The target is a MIP18 family-like domain-containing protein: MKTTEEKIREALKKVIDPELGVSIVDLGLIYDVRYEAGEAEIEMTLTSPGCPLAPVIDKKVREAMEEVPEVKNVTVDLVWDPPWSKEAMSEELRAELGID

The starting nanobody, numbered sequentially along its chain, is: EVQLAESGGGLVEPGGSLRLSCAASGRTSRILDMGWGRQAPGKQRELVATISRAGMTKYVDSVKGRFTISRDNAKNTVYLQMNSLKPEDTAVYYCNAVSRTTPTTLEESWGQGTQVTVSS

In silico complex, binder last:
């Protein structure tokens, strides 16, 4: 039986970073997912501060949450510290993207 | 990394109220959660209230309806409003912060504590 948090994480896997073509989950952009009584909080970052695609990714995250019926409200907490780094990705993914 | 400074403890009669404050300093941009724990004599410290950066709160059952946690992110300060205090609330109250030190690593910080005594 999947928890609501697990359902949220599965839905987030479908959100693709348009610059890298990789799921925001696989990139390690999701720092935390919290769920309580219909409220979801998603702590996440982007690969660089000031990313011009932040509004697009925010919209796609909110749309993905519609796939989880237990989620009534979504807060996206976009954070820049600690900064994202390539070590958030698996070694296999880093090799595929050429960023070892 | 993060330093926490509590204030607002004291002696109060049963049924009374106190408001605790805690100011965070240091690398506060990494603070995810803030909260309050308490430690009564001879007992282990327990978290009683927490609040996320976005305002999601949680309380232990023994304080629900009586304690209210809030935070001011601009001031890096967390508050605990304690109403309808009971003798069993007597404890040293400690400020708590959880910080994300790397994308996968969390660190917990505690303050030095402030005594709350509820006695007639």
């Amino acid at each position: 039986m999947k928890t609501t948090e697990e359902k949220i994480r599965e839905a987030l896997k479908k959100v693709i970073d348009p610059e890298l073509g990789v799921s925001i989950v696989d990139l390690g952009l999701i720092y935390d997912v919290r769920y309580e009584a219909g409220e979801a909080e998603i702590e996440m970052t982007l690969t660089s501060p000031g990313c011009p695609l932040a509004p697009v990714i925010d919209k796609k995250v909110r749309e993905a949450m519609e796939e989880v019926p237990e989620v009534k409200n979504v807060t996206v907490d976009l954070v820049w510290d600690p900064p994202w780094s390539k070590e958030a990705m698996s070694e296999e993914l880093r090799a595929e993207l050429g960023i070892d | 990394e993060v330093q926490l400074a509590e204030s607002g403890g004291g002696l109060v009669e049963p049924g009374g109220s106190l408001r605790l404050s805690c100011a965070a300093s240091g690398r506060t941009s990494r603070i995810l959660d803030m909260g309050w724990g308490r430690q009564a004599p001879g007992k282990q410290r327990e978290l009683v209230a927490t609040i996320s950066r976005a305002g999601m709160t949680k309380y232990v059952d023994s304080v629900k309806g009586r304690f209210t946690i809030s935070r001011d992110n601009a001031k890096n300060t967390v508050y605990l409003q304690m109403n309808s205090l009971k003798p069993e609330d007597t404890a040293v109250y400690y400020c708590n912060a959880v910080s994300r030190t790397t994308p996968t690593t969390l660190e917990e910080s505690w303050g030095q504590g402030t005594q709350v005594t509820v006695s007639s």

All structures and binding changes here are computed predictions, not measurements.

## Design 1: R53F/A54G

By the model's reckoning, R53F/A54G binds about as well as the parent sequence, which stays unchanged. In the parent's CDR2, R53 forms a salt bridge with target D77 and A54 rests against target E41. The replacements remove a charge and a methyl group, but the variant has no reliable placement, so its contacts cannot explain the tie.

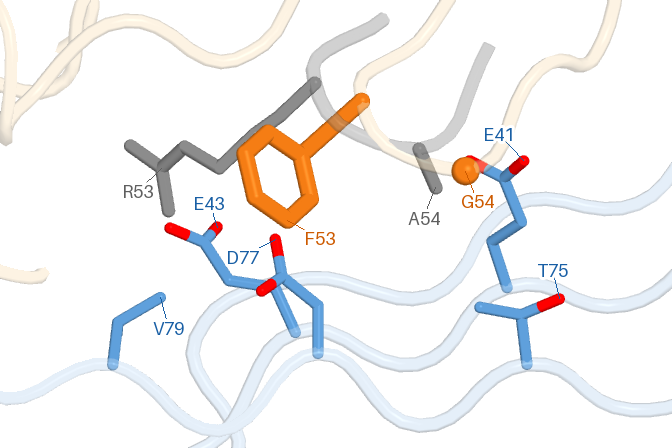
R53F/A54G near target E41, E43 and D77, with old side chains gray, new ones orange and target residues blue. Each close-up shows one of several predicted models, with close polar atoms joined by dashes; a bond that most other predictions lack is treated as absent in the text.

## Design 2: R53N

In the R53N variant, predicted recognition of the target is poorer than in the parent sequence. Asparagine is short and neutral, so it cannot reproduce the salt bridge to target D77. The docking is uncertain, however, and design 1 gave up the same charge without an evident net cost, so the bridge may be only part of the explanation.

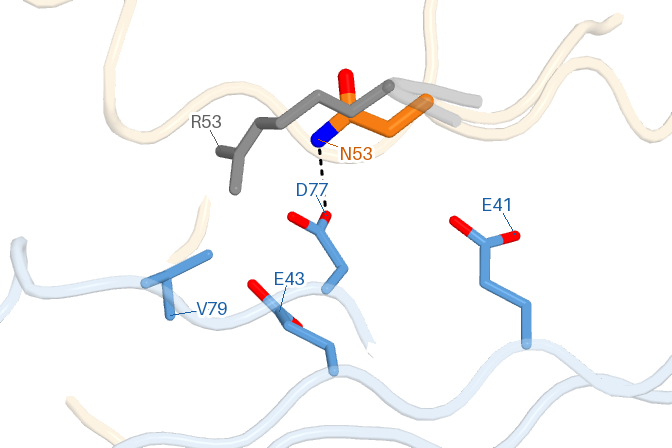
R53N beside target E41, E43, D77 and V79.

## Design 3: D33S/A54S/T101I

If D33S/A54S/T101I were made, binding would be expected to suffer. In the parent, D33 in CDR1 pairs with target R34, A54 meets target E41, and T101 in CDR3 only grazes target P82. Serine cannot keep the ion pair, but without a dependable model of the complex, no single replacement can be blamed.

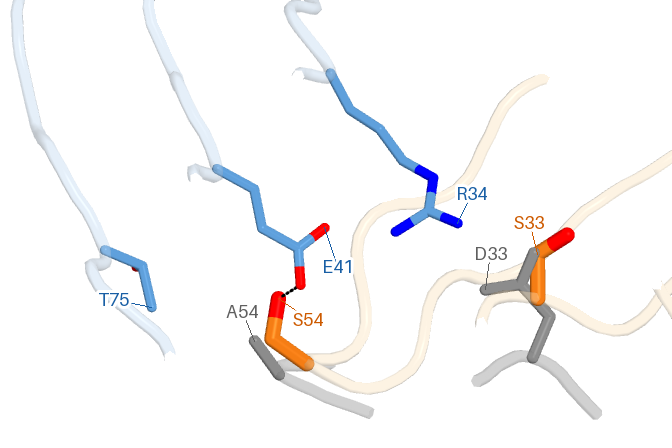
D33S and A54S with target R34, E41 and T75.

## Design 4: S52R/A54I/T101I

The S52R/A54I/T101I variant is expected to bind less tightly than the parent sequence. Binder S52 hydrogen-bonds to target E41, right beside A54. Arginine might seem suited to an acidic neighbor, but enlarging both CDR2 residues could crowd the site. That is conjecture, since the new contacts are unresolved and position 101 changes too.

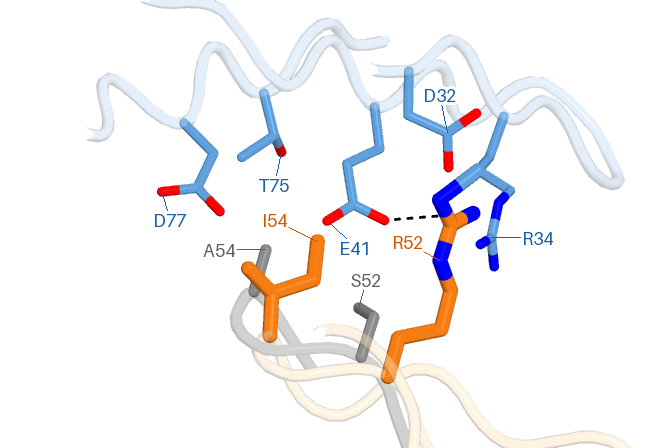
S52R and A54I among target D32, R34, E41 and D77.

## Design 5: R30T/L32F/R53L

Carrying R30T/L32F/R53L, the binder is predicted to bind worse than the parent sequence. R30 in CDR1 lies along target D81 and P82, forming a salt bridge with the aspartate, while L32 touches target E43. The variant, which cannot be placed reliably, removes arginines 30 and 53 together, plausibly a poor trade against so acidic a surface.

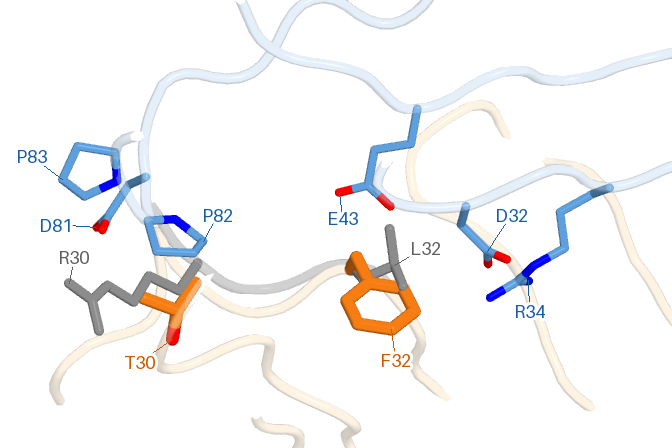
R30T and L32F near target E43, D81 and P82.

## Design 6: A54Y

With A54Y, the binder underperforms the parent sequence in the calculation. The alanine methyl sits against E41 on a target strand, where a tyrosine ring may not fit. No trustworthy pose confirms this, though the isoleucine in design 4 also belonged to a weaker prediction.

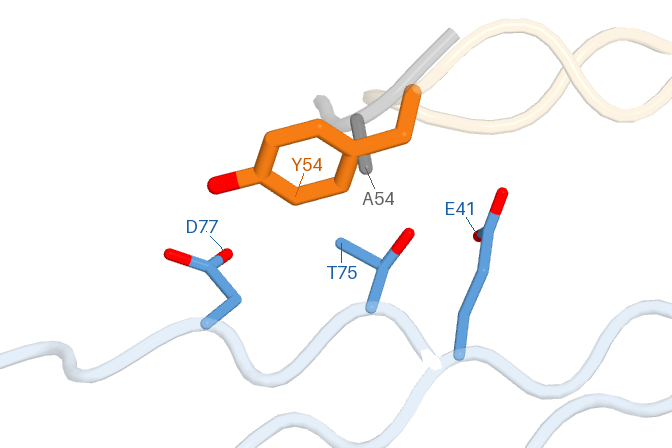
A54Y beside target E41, T75 and D77.

## Design 7: D33P

By the model's reckoning, D33P is a weaker binder than the parent sequence. Proline gives up the salt bridge to target R34, but it also removes a backbone NH and restricts the end of CDR1. With the variant's placement uncertain, charge and backbone effects cannot be separated.

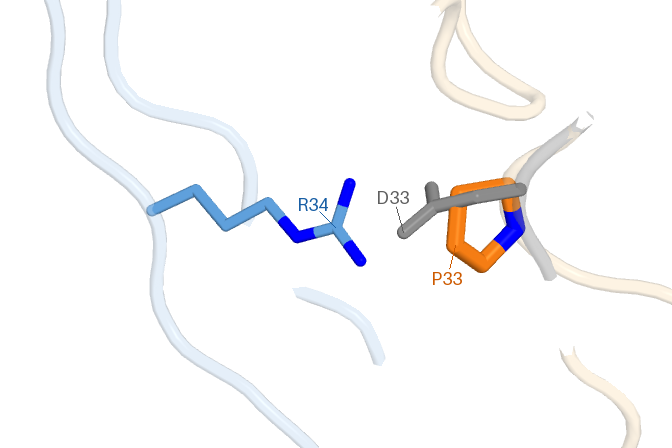
D33P laid onto the parent's pose, with target R34.

## Design 8: M56S

In the M56S variant, modelled recognition is poorer than in the parent sequence. M56 in CDR2 stretches across target E36, E39 and E41, with a backbone hydrogen bond to E41. Serine could keep that bond but is probably too short to cover the glutamates' aliphatic stems. Where the variant docks remains unclear.

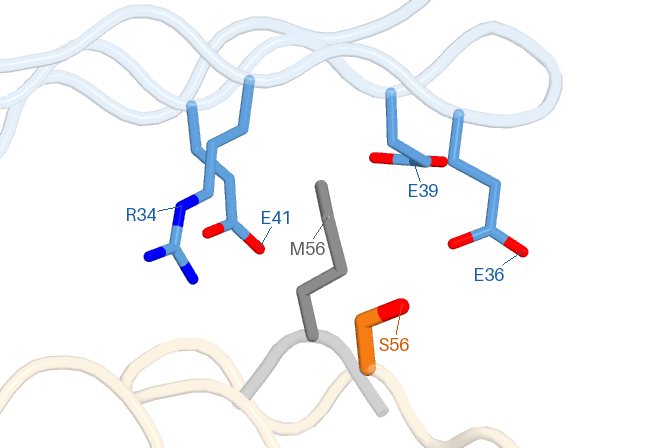
M56S with target R34, E36, E39 and E41.

## Design 9: D33R

If D33R were made, binding would be expected to improve, and this variant becomes the parent sequence. Reversing the charge exchanges a salt bridge with target R34 for one with target D32. Binder T50 gains a hydrogen bond to R34 and S52 settles against it, while binder R100 loses its bridge to target E43.

Both R33 and binder K58 now sit near the like charge of R34. The net gain may reflect this wider rearrangement, or the removal of an acid facing a mostly acidic target.

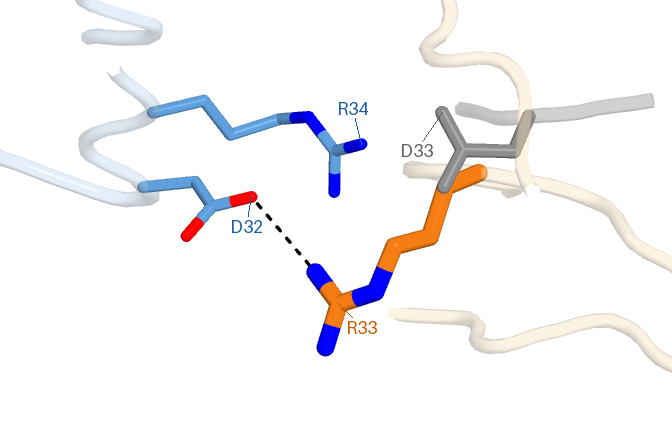
D33R with target D32 and R34.

## Design 10: M56W/P103M

The M56W/P103M variant is predicted to bind far less tightly than the parent sequence. M56 now spans target R34, Y35, E36, E39 and E41, and P103 in CDR3 lies against target P82 and W84. A rigid indole may fit the strands badly, and losing proline may loosen CDR3, but no credible pose emerges to distinguish these possibilities.

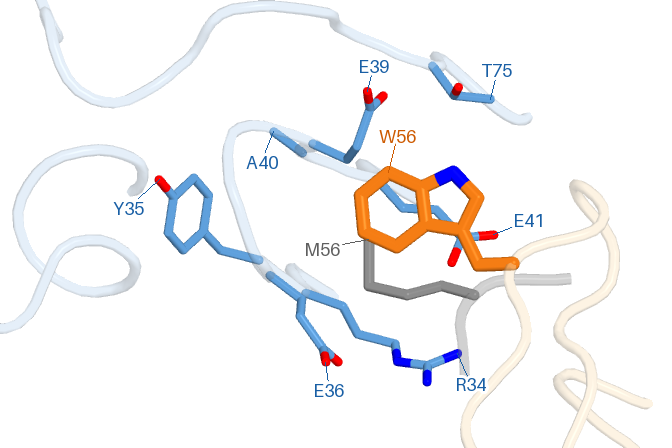
M56W among target R34, Y35, E36, E39 and E41.

## Design 11: L32R/T101I

Carrying L32R/T101I, the binder is predicted to bind better, and both replacements are carried forward. Binder L32 had been resting against target D32. Arginine instead reaches target E43 and V79, forming a salt bridge with E43 and a hydrogen bond to the backbone of target D81. I101, like the threonine before it, only brushes target P82.

Binder R53 and A54 close in on target D77, while T50 and K58 lose hydrogen bonds, and K58 leaves the vicinity of target R34. The contacts point toward R32, although neither replacement is tested alone.

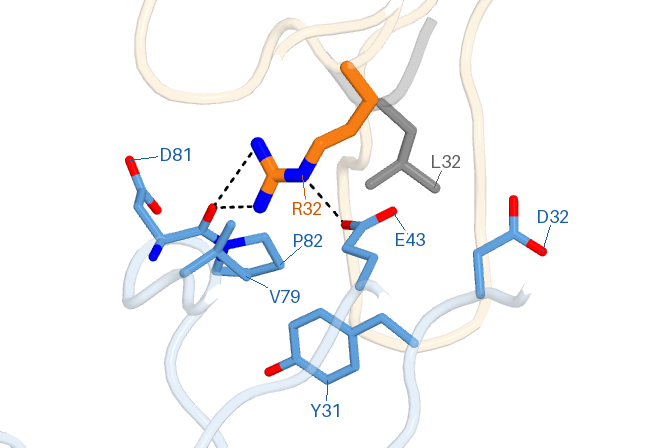
L32R with target D32, E43, V79 and D81.

## Design 12: S29N/R30Y/S52Q

With S29N/R30Y/S52Q, the binder outperforms the parent sequence in the calculation and takes its place. In CDR1, N29 touches target D81 without serine's hydrogen bond, and Y30 covers target D81 and P82 without arginine's salt bridge. In CDR2, Q52 trades a hydrogen bond to target E41 for one to target R34, against which it also lies. Binder M56 slips off target Y35.

Better shape matching may outweigh the lost polar contacts, but this design cannot apportion the gain.

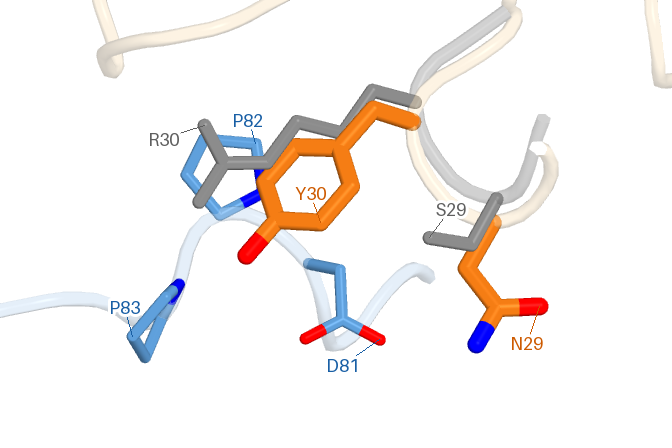
S29N and R30Y against target D81, P82 and P83.

## Design 13: N29Q

By the model's reckoning, N29Q is a weaker binder than the parent sequence. Either amide touches target D81, so the differences lie elsewhere. Binder R100, which in this parent bridges target D32 and E43, loses both pairings, and binder R33 approaches the like charge of target R34. The extra methylene may shift the binder's seating, at a cost that a new contact between binder Q52 and target E41 does not repay.

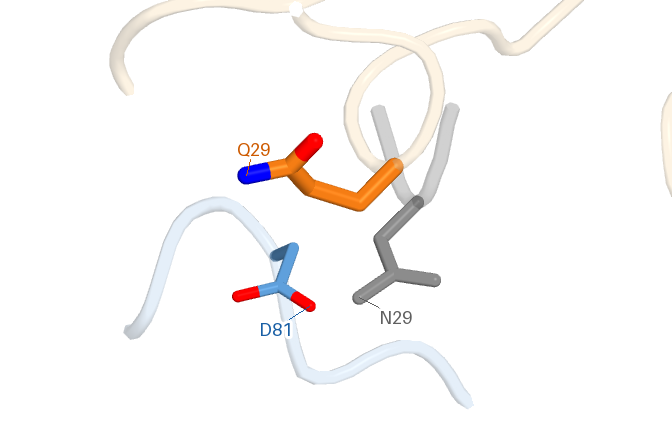
N29Q beside target D81.

## Design 14: Y30R

In the Y30R variant, predicted recognition is poorer than in the parent sequence. Arginine still lies along target D81 and P82 and restores the salt bridge to D81. Binder N29 even gains a hydrogen bond to that aspartate, and Q52 reaches target E41.

Those gains do not explain the result. This reversal isolates tyrosine as the preferred residue, perhaps because an aromatic face suits proline and an exposed ion pair adds little.

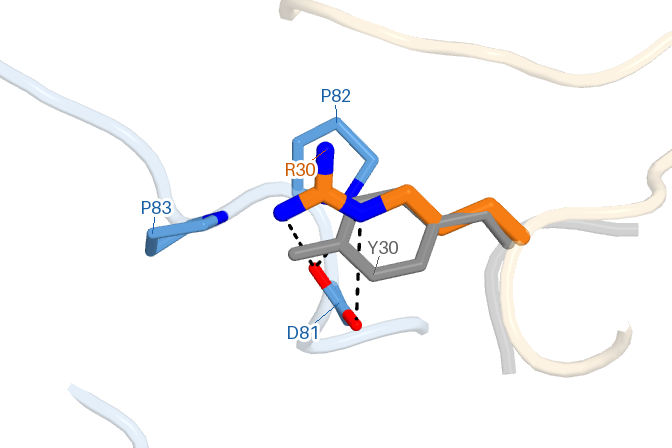
Y30R against target D81, P82 and P83.

## Design 15: R32H/P103W

If R32H/P103W were made, binding would be expected to suffer severely. Histidine hydrogen-bonds to target D32 and E43 but loses arginine's salt bridge and its reach to target V79 and the D81 backbone. W103 stays on target Y31 but leaves P82 for E87 and A88. Binder R100 also loses its bridge to target D32, and R53 sits less snugly on target D77. Either replacement could be responsible.

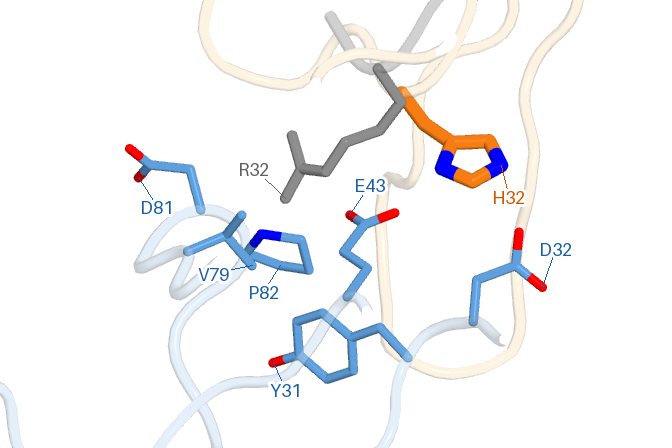
R32H with target D32, E43, V79 and D81.

## Design 16: R33T

Taken alone, R33T is predicted to bind more tightly than the parent sequence, and it is carried forward. By now binder R33 has no persistent target contact, and threonine makes none either. The gains appear in CDR2: Q52 meets target E41, R53 hydrogen-bonds to the backbone of target L78, and M56 regains target Y35. Removing a long, unengaged side chain may let that loop seat more closely.

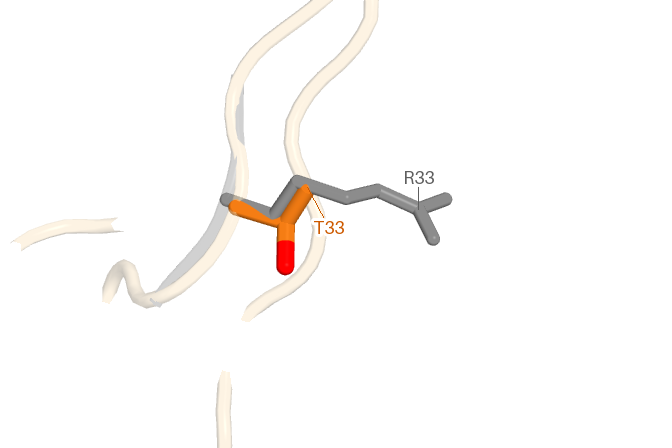
R33T, with no target residue close enough to be drawn.

## Design 17: R32Y

Carrying R32Y, the binder is predicted to bind far worse than the parent sequence. Tyrosine lies against target D32 and E43 and hydrogen-bonds to D32, but the E43 salt bridge, V79 contact and D81 backbone bond disappear. Binder R100 also releases target D32, and R53 releases the target L78 backbone. As with histidine, a ring seems unable to supply arginine's reach and charge, and here the replacement stands alone.

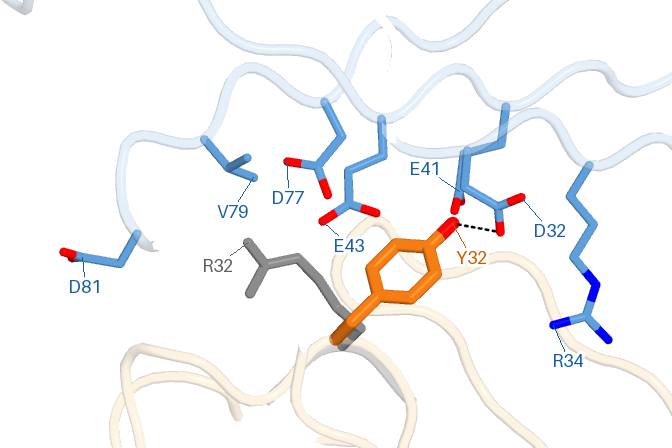
R32Y among target D32, E43, V79 and D81.

## Design 18: Y30F/M56L/R100W

With Y30F/M56L/R100W, the binder greatly underperforms the parent sequence in the calculation and has no dependable placement. Position 30 loses a hydroxyl, position 56 becomes shorter and branched, and position 100 loses its charge. R100 in CDR3 lies against target Y31 and P82 while bridging target D32 and E43, which makes it a likely suspect, though not an isolated one.

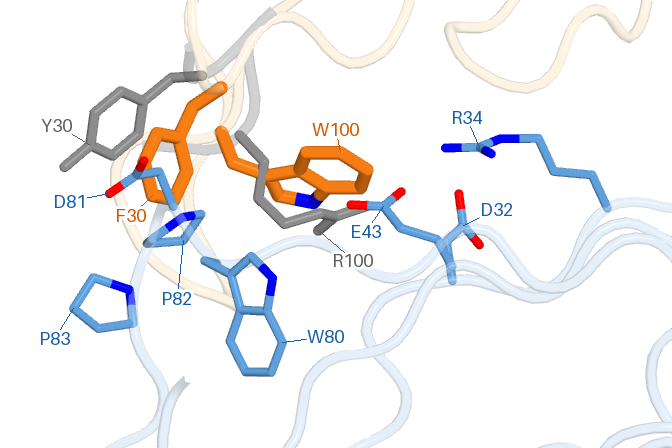
Y30F and R100W laid onto the parent's pose, with target D32, E43, D81 and P82.

## Design 19: R100K

By the model's reckoning, R100K is a far weaker binder than the parent sequence. Lysine keeps the charge and the contacts with target Y31 and P82, yet bridges neither D32 nor E43. Binder R32 also abandons target E43 and V79 for D32 and the Y31 backbone. The broad guanidinium group at position 100 apparently organizes a network that lysine's compact amine cannot hold.

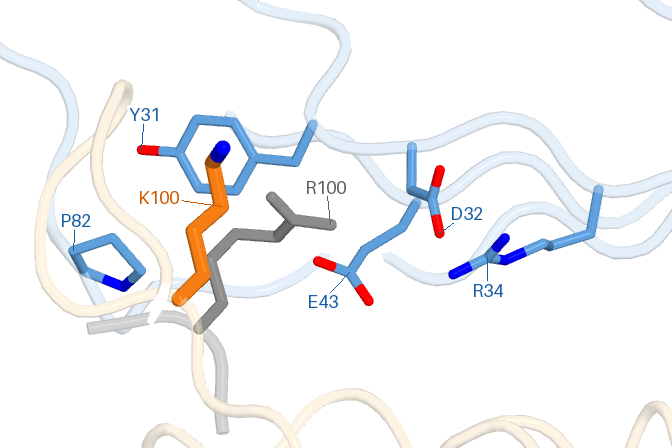
R100K among target Y31, D32, E43 and P82.

## What the target favors

The best sequence overall is design 16, which differs from the start by S29N/R30Y/L32R/D33T/S52Q/T101I. It is predicted to bind far better than the start, with a confidently modelled interface: EVQLAESGGGLVEPGGSLRLSCAASGRTNYIRTMGWGRQAPGKQRELVATIQRAGMTKYVDSVKGRFTISRDNAKNTVYLQMNSLKPEDTAVYYCNAVSRITPTTLEESWGQGTQVTVSS

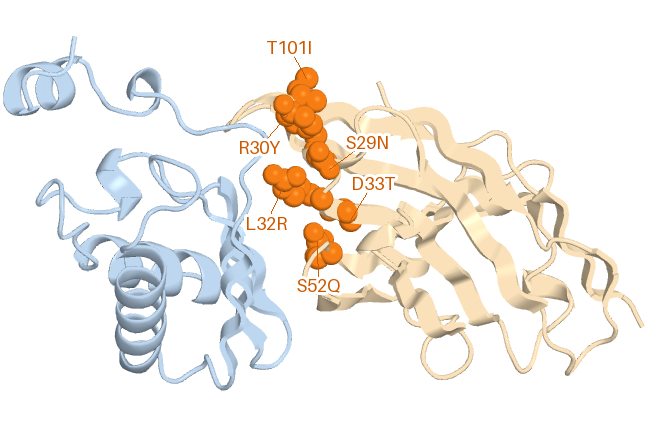
The final complex, with the target pale blue, the binder pale orange and side chains that differ from the start as orange spheres.

The predictions most strongly favor arginines at binder positions 32 and 100. They share target E43, with R32 extending toward the V79–D81 loop and R100 pairing with target D32 despite the nearby positive R34. Around target D81 and P82, they favor asparagine over glutamine at 29 and tyrosine over arginine at 30, with P103 retained against target Y31 and P82.

Along the target strands, the favored CDR2 has Q52 hydrogen-bonding to R34, R53 paired with D77, a small residue at 54, and a flexible methionine at 56 lying across R34 and the glutamates. Support for 52, 53 and 103 is less direct. Position 33 ultimately favors a modest, neutral threonine that needs no target contact.

The predictions argue against rings at 32, lysine at 100, proline at 33, bulk at 54 and truncation at 56. Although this surface is acidic, positive charge appears to help only where the side chain's length and shape also fit.